# Refining a nanobody against 8-oxo-dGTP diphosphatase

The target was 8-oxo-dGTP diphosphatase from Alphaproteobacteria.

Target sequence: MTKPLVFVVAAALMDAQDRVLLARRPEGKSMAGLWEFPGGKVESGETPEAALCRELKEELQVEAAPGDLQSFNFASFDYPKFHLFMPLYILRVWKGEPVPLEGQAIEWVKPTDLKTYPAPPADIPLFEALSERF

Starting nanobody, numbered sequentially along its chain: EVQLVESGGGLVQPGGSLRLSCAASGFDLDDYAGSWVRQAPGKGLEWIGEILLPGFRYYNPSLKSLVTISRDNSKNTLYLQMNSLRAEDTATYYCTAENLLDFYGKDGKQYWGQGTTVTVSS

A model of the two together, with the target as the first chain:
Amino acid sequence: MTKPLVFVVAAALMDAQDRVLLARRPEGKSMAGLWEFPGGKVESGETPEAALCRELKEELQVEAAPGDLQSFNFASFDYPKFHLFMPLYILRVWKGEPVPLEGQAIEWVKPTDLKTYPAPPADIPLFEALSERF
Amino acid sequence: EVQLVESGGGLVQPGGSLRLSCAASGFDLDDYAGSWVRQAPGKGLEWIGEILLPGFRYYNPSLKSLVTISRDNSKNTLYLQMNSLRAEDTATYYCTAENLLDFYGKDGKQYWGQGTTVTVSS
């Protein structure tokens, strides 16, 4: 049986000072102390951009247009039973203020400080890529 | 059937050490994020830490100097080593597991053991 590819999209919401919005999982969930980019799985029948816009509205009450998502980089990480492919988009334009709708903590983080935040394995190279670019 | 069974709890004196075990059955623990959580009497759940993959261990910052999480895939068992125990470490300790695939899907099942009680008292 072939190992499935899991397709997850993520967004680096960036403010005028190039700070990036990170989310920390709520207590009681796996990886509760880790910080990650907002996002989620691409569902059957969705484009990656539509999926990301849906996830941002569900998680943060942020309304974004697919056309405002700028591709930036991706993570490709091999787990024992699946392979993760996770593109990261930069987003600078949206409607609404981010509100943590799922019990998560959120923080605006300067790219140079990203390395001080504990993150899941797939997010680590993306934290590094942002800190090097911005 | 998927099960997690903790063992190794009991009475320990302040300053002592204890190793808890969590035996998994019905699935391969190396496909799961394995974690430890505790609940002191009358308190909420407190995440202790977890192991996702070899080299990827994460701990609650307030506890990281006191605990070590490890996994033995040949025994399908998760471990929690606790040192320099204090009265405030008295709690029921649970192991949990969440499939790494389901972690990204948000529809995964998080399995819980029944817990093992640790009492730190003179």

Every structure and every effect on binding described here came from computation, not from experiment.

## 1. L100H and Q110R

Predicted binding improved after the swaps L100H and Q110R. Binder H100 kept the leucine's contact with target F82 and also reached P80. Binder R110 preserved the glutamine's hydrogen bond to the backbone of target G28 and added one to S30, as a longer side chain with several donor groups can.

The binder also shifted, and its Y58 exchanged a hydrogen bond to the backbone of target A119 for one to A32. Neither swap could be credited alone. The candidate became the parent sequence, the design on which further swaps were made.

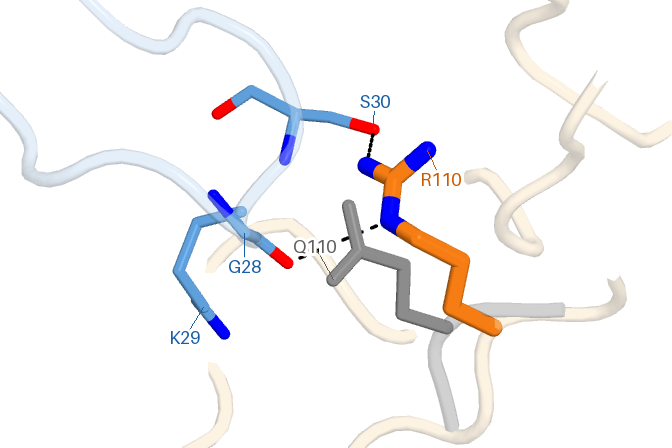
Q110R beside target G28, K29 and S30, with the old side chain in gray, the new one in orange and target residues in blue. Here and below, any dashes link polar atoms that lie close in one sampled model; the description keeps to bonds found in a majority of the models.

## 2. L52D

Against the parent sequence, the L52D candidate lost heavily on predicted affinity. Binder L52, in CDR2, had rested against target M31 and P121, whereas the variant could not be placed reliably on the target. Aspartate probably fared badly because burying its charge against these nonpolar side chains would strip away water without supplying a partner.

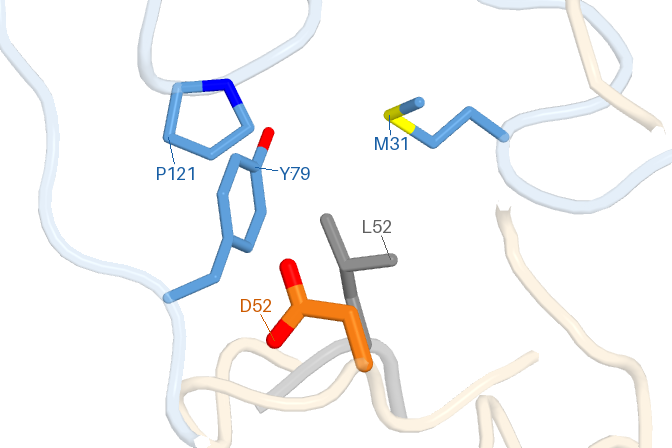
L52D laid onto the parent's pose, near target M31, Y79 and P121.

## 3. L101V and G105R

With L101V and G105R, the binder was predicted to rank below the parent sequence. Binder L101 had touched target F82, while binder G105 had only grazed target K41. No dependable model of the new complex emerged. Valine may have been too short to reach the ring, or arginine may have brought bulk and positive charge too near the lysine.

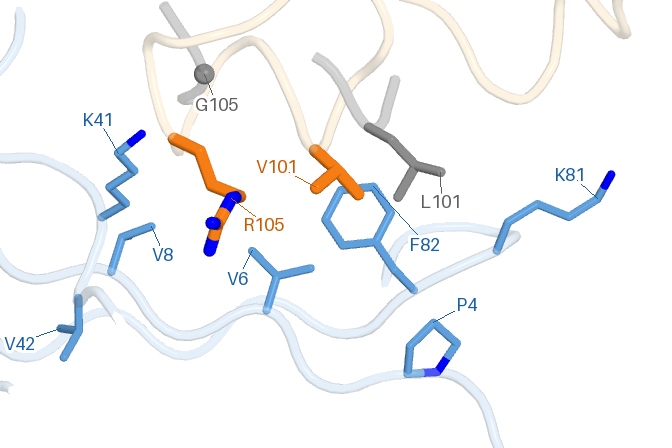
G105R and L101V, with target V6, V8, K41, K81 and F82 among the residues drawn.

## 4. L101M and F103E

The computed effect of L101M with F103E was strongly negative for binding. In the parent, binder L101 lay against target F82. Binder F103 contacted target S30, M31, Y79 and F82, and its backbone hydrogen-bonded to target R25.

The candidate's binding geometry was uncertain. A carboxylate in the largely nonpolar surroundings of the phenyl ring was a plausible cause of the loss, although the methionine could have contributed.

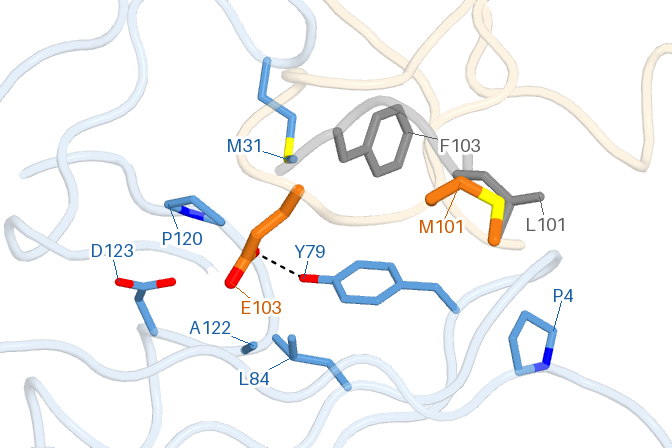
F103E and L101M, shown with target residues including M31, Y79, L84 and D123.

## 5. F56E and G105Y

Versus the parent sequence, the candidate carrying F56E and G105Y was predicted to be the weaker binder. Binder F56 had leaned on target P121, a favorable pairing of aromatic and proline rings, and binder G105 had made only glancing contact with target K41. The new contacts could not be assigned with confidence. Either the loss of ring packing or crowding at the former glycine could have been responsible.

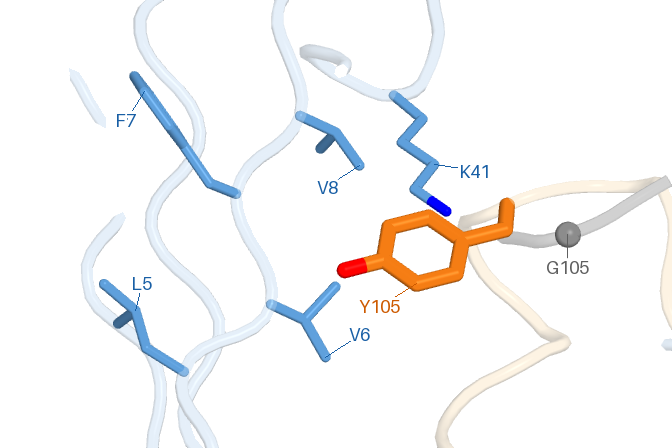
G105Y near target L5, V6, F7, V8 and K41.

## 6. E98L

Modelled binding deteriorated after E98L. Binder E98, in CDR3, had hydrogen-bonded to both the backbone and the side chain of target S30. The variant gave no trustworthy pose, but a leucine side chain cannot form either bond, which suggested that this site needed a polar group.

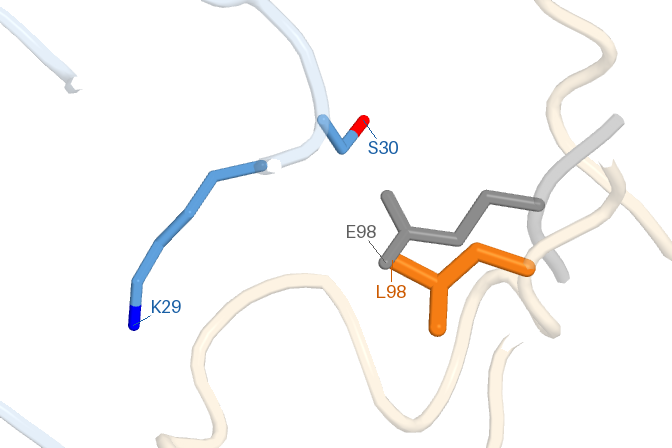
E98L beside target K29 and S30.

## 7. D102K

The D102K candidate lost to the parent sequence by a wide margin in predicted affinity. Binder D102 had no persistent contact with the target, and the variant's placement was unresolved, so contacts did not explain the result. Reversing the charge may have disturbed the shape of CDR3 or its longer-range electrostatics.

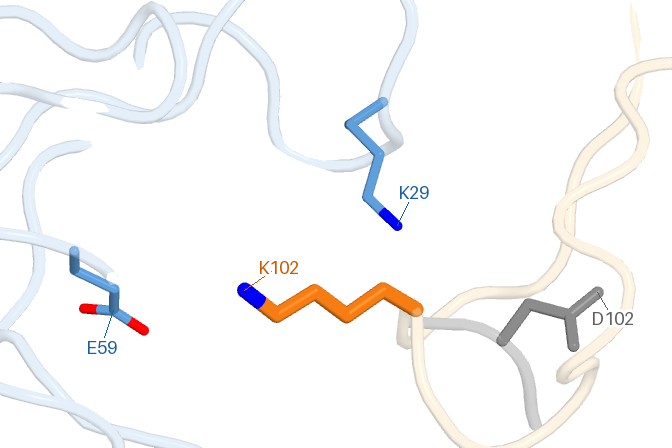
D102K superimposed on the parent's pose, with target K29 and E59.

## 8. R110E

With R110E, the binder was expected to bind about as well as the parent sequence. Binder R110 had hydrogen-bonded to target G28 and S30, whereas the glutamate lay against target K29 and formed a salt bridge with it. Contacts also changed elsewhere: binder E50 gained packing with target M31 while binder Y58 lost it.

This target loop apparently offered a partner for either charge, so one set of polar interactions could replace another. With no clear advantage in the swap, R110 was retained.

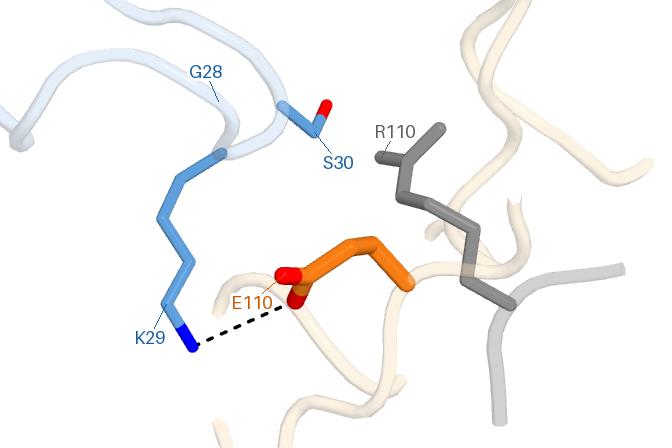
R110E next to target G28, K29 and S30.

## 9. H100V and K106H

The computed outcome of H100V with K106H was negative for binding. Binder H100 had sat against target P80 and F82, and binder K106 had just reached target E55 and E58. The candidate had no well-defined bound arrangement. Histidine, shorter than lysine and mostly neutral, may have weakened attraction to the acidic helix, while valine may have fitted the proline and phenylalanine less well.

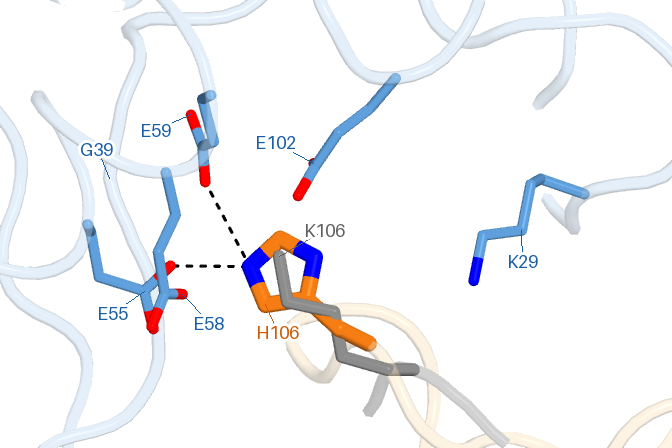
K106H, with target E55, E58, E59 and E102 among the residues drawn.

## 10. R110Y

Compared with the parent sequence, R110Y gave the weaker predicted binder. No reliable structure showed what replaced the hydrogen bonds from binder R110 to target G28 and S30. Since glutamate had been tolerated, loss of positive charge alone was an unlikely explanation. The loop seemed to suit a flexible polar side chain better than a bulky ring.

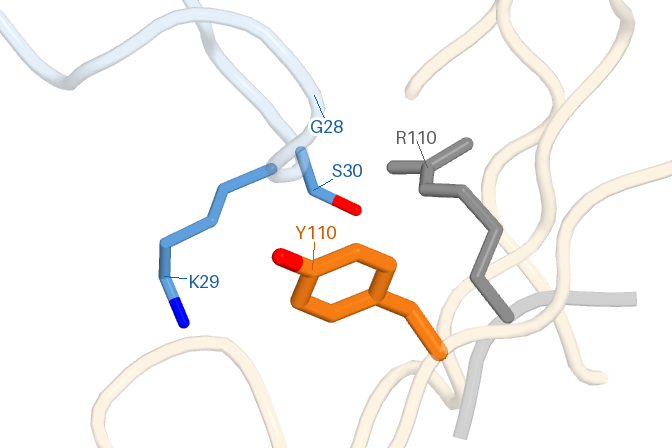
R110Y alongside target G28, K29 and S30.

## 11. Y58N and F103L

After Y58N and F103L, predicted binding improved. Binder N58 kept the tyrosine's hydrogen bond to the backbone of target A32 and its contact with L34, but gave up those with M31. Binder L103 retained the backbone hydrogen bond to target R25 and the packing against M31 and Y79, while losing S30 and F82. Next door, binder Y104 gained packing against target Y79.

The smaller side chains may have let their neighbors settle more favorably, though the contacts did not establish this or show which swap mattered. Both entered the parent sequence.

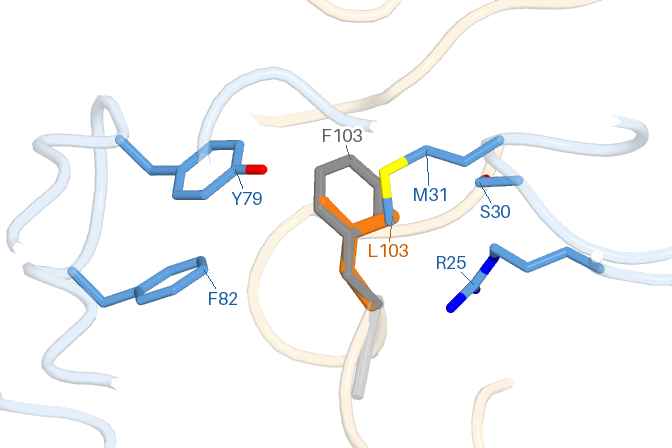
F103L among target R25, S30, M31, Y79 and F82.

## 12. F56I

Against the new parent sequence, F56I lost badly on computed affinity. Binder F56 had spanned target L34, P120 and P121, but isoleucine only brushed P121. Binder L52 also lost contact with target P121, as did binder Y104 with target K41. Hydrophobicity alone seemed insufficient here, probably because covering the patch required the reach and flat face of the ring.

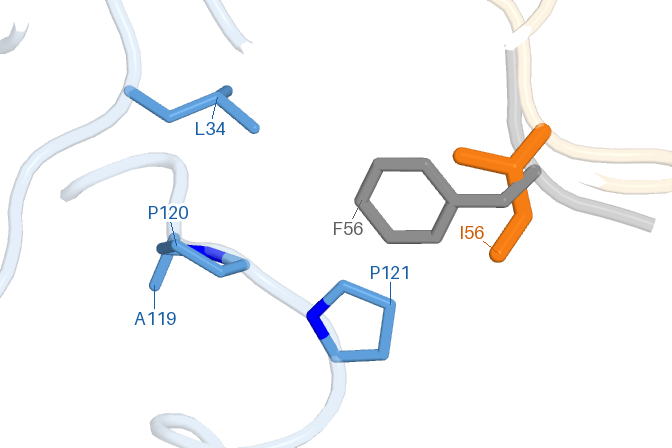
F56I beside target L34, A119, P120 and P121.

## 13. H100I

With H100I, the candidate fell below the parent sequence in predicted binding. Binder H100 had rested on target P80, whereas isoleucine contacted K81 and F82 instead. A flat ring against the proline may have been worth more than these replacements. The earlier candidate containing H100V, another branched aliphatic substitution, was consistent with that reading.

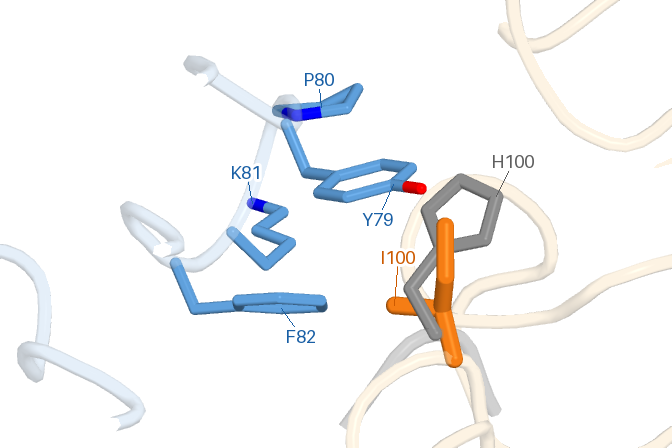
H100I near target Y79, P80, K81 and F82.

## 14. N99D

Relative to the parent sequence, the computed effect of N99D was positive for binding. Binder N99 had made no lasting target contact, but aspartate formed a salt bridge with target K81. Binder D31 lost its own salt bridge to that lysine, and binder H100 gained contact with target Y79.

The swap added a charge with almost no change in size. Engaging the lysine from CDR3 instead of CDR1 may have seated CDR3 better, and D99 was carried forward.

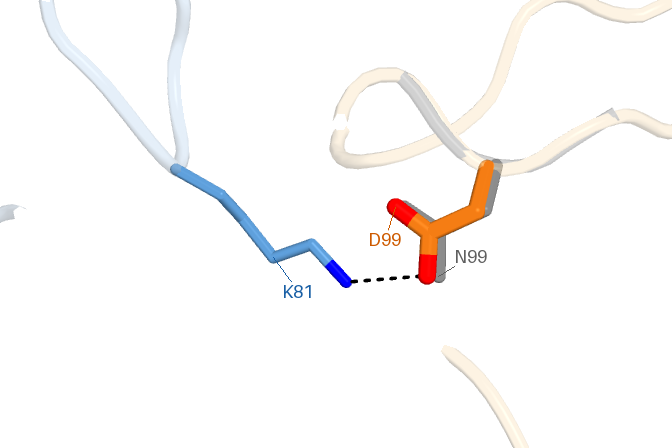
N99D with target K81.

## 15. E98V

Versus the updated parent sequence, the E98V candidate was predicted to be much the weaker binder. The hydrogen bonds from binder E98 to target S30 disappeared, and valine found no stable contact in their place. Binder R110 also lost its bond to target S30, while binder H100 and L103 lost packing against target Y79 and M31, respectively. Together with E98L, this suggested that the glutamate anchored a wider stretch of CDR3.

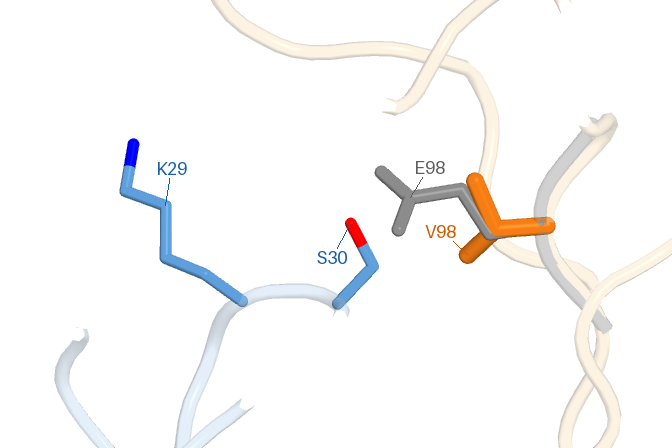
E98V next to target K29 and S30.

## 16. F56V and N58H

Predicted binding deteriorated sharply after F56V and N58H. Binder V56 kept none of the phenylalanine's contacts with target L34, P120 and P121. Binder H58 still touched target L34 but lacked the asparagine's hydrogen bond to A32, and binder Y104 lost contact with target M31. The resemblance to F56I pointed to the missing ring, although N58H may have added to the damage.

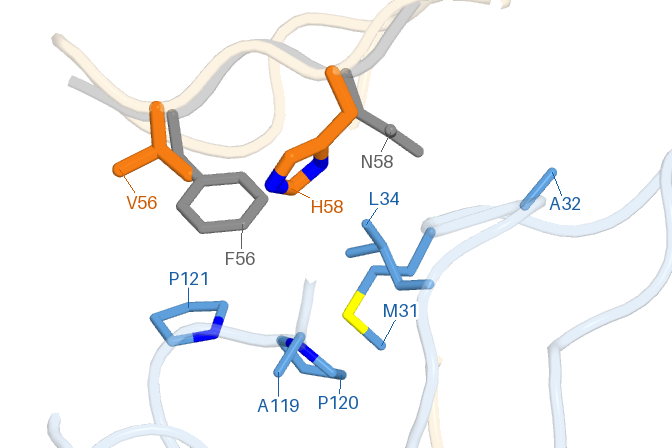
F56V and N58H with target M31, A32, L34, A119, P120 and P121.

## 17. Y104W

Against the parent sequence, the Y104W candidate won on predicted affinity. Binder W104 kept the tyrosine's packing against target V8, K41, Y79, F82 and L84, but lost the contact with M31 and the hydrogen bond to Y79. Elsewhere, binder D30 came to rest on target P80, and binder K106 on target E102. The larger indole ring probably filled this mostly hydrophobic site well enough to outweigh the lost bond, and the swap was kept.

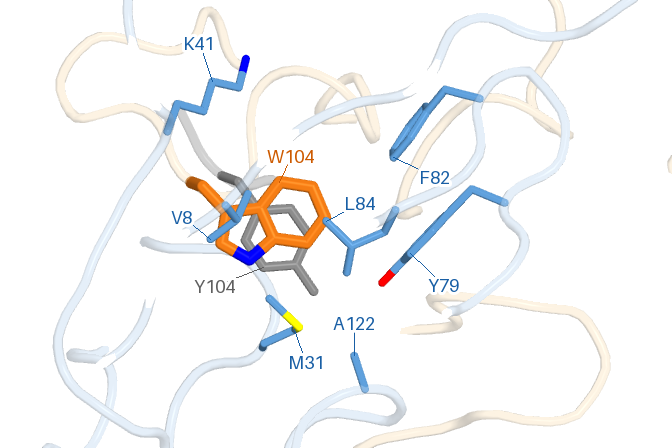
Y104W among target V8, M31, K41, Y79, F82, L84 and A122.

## The final design and what the target favored

Candidate 17 was the best design overall, carrying Y58N, N99D, L100H, F103L, Y104W and Q110R. It was predicted to bind far better than the starting nanobody, and its interface was modelled with confidence.

Final sequence: EVQLVESGGGLVQPGGSLRLSCAASGFDLDDYAGSWVRQAPGKGLEWIGEILLPGFRNYNPSLKSLVTISRDNSKNTLYLQMNSLRAEDTATYYCTAEDHLDLWGKDGKRYWGQGTTVTVSS

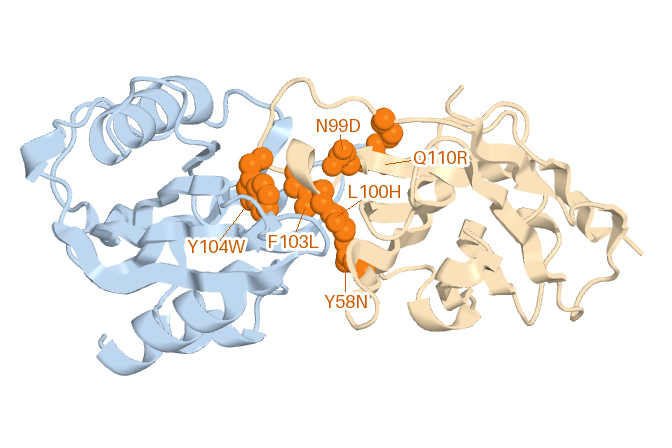
The whole final complex, with the target in pale blue, the binder in pale orange and side chains that differ from the start as orange spheres.

The predictions favored nonpolar packing from both CDR2 and CDR3. In CDR2, this meant an aromatic ring at binder position 56 over target L34, P120 and P121, and leucine at 52 against target M31 and P121. Binder L53 lay against target F77, Y79 and P80 but was never varied. In CDR3, tryptophan was preferred to tyrosine at 104, and histidine to isoleucine at 100. Leucine at 103 and asparagine at 58 were favored as a pair.

Around this packing, the models favored matched polar groups: binder E98 hydrogen-bonded to target S30, binder D99 paired with target K81, and a flexible side chain of either charge at 110 met the target loop from G28 to S30. Binder K106 formed salt bridges with target E55, E58 and E102, though its contribution was never isolated.

By these predictions, the binder changes to avoid were an acid at 52, branched aliphatic residues at 56, 98 or 100, charge reversal at 102 and tyrosine at 110. An acid at 103, bulky residues at 105 and replacements for L101 or K106 also appeared unfavorable, but were seen only alongside other swaps.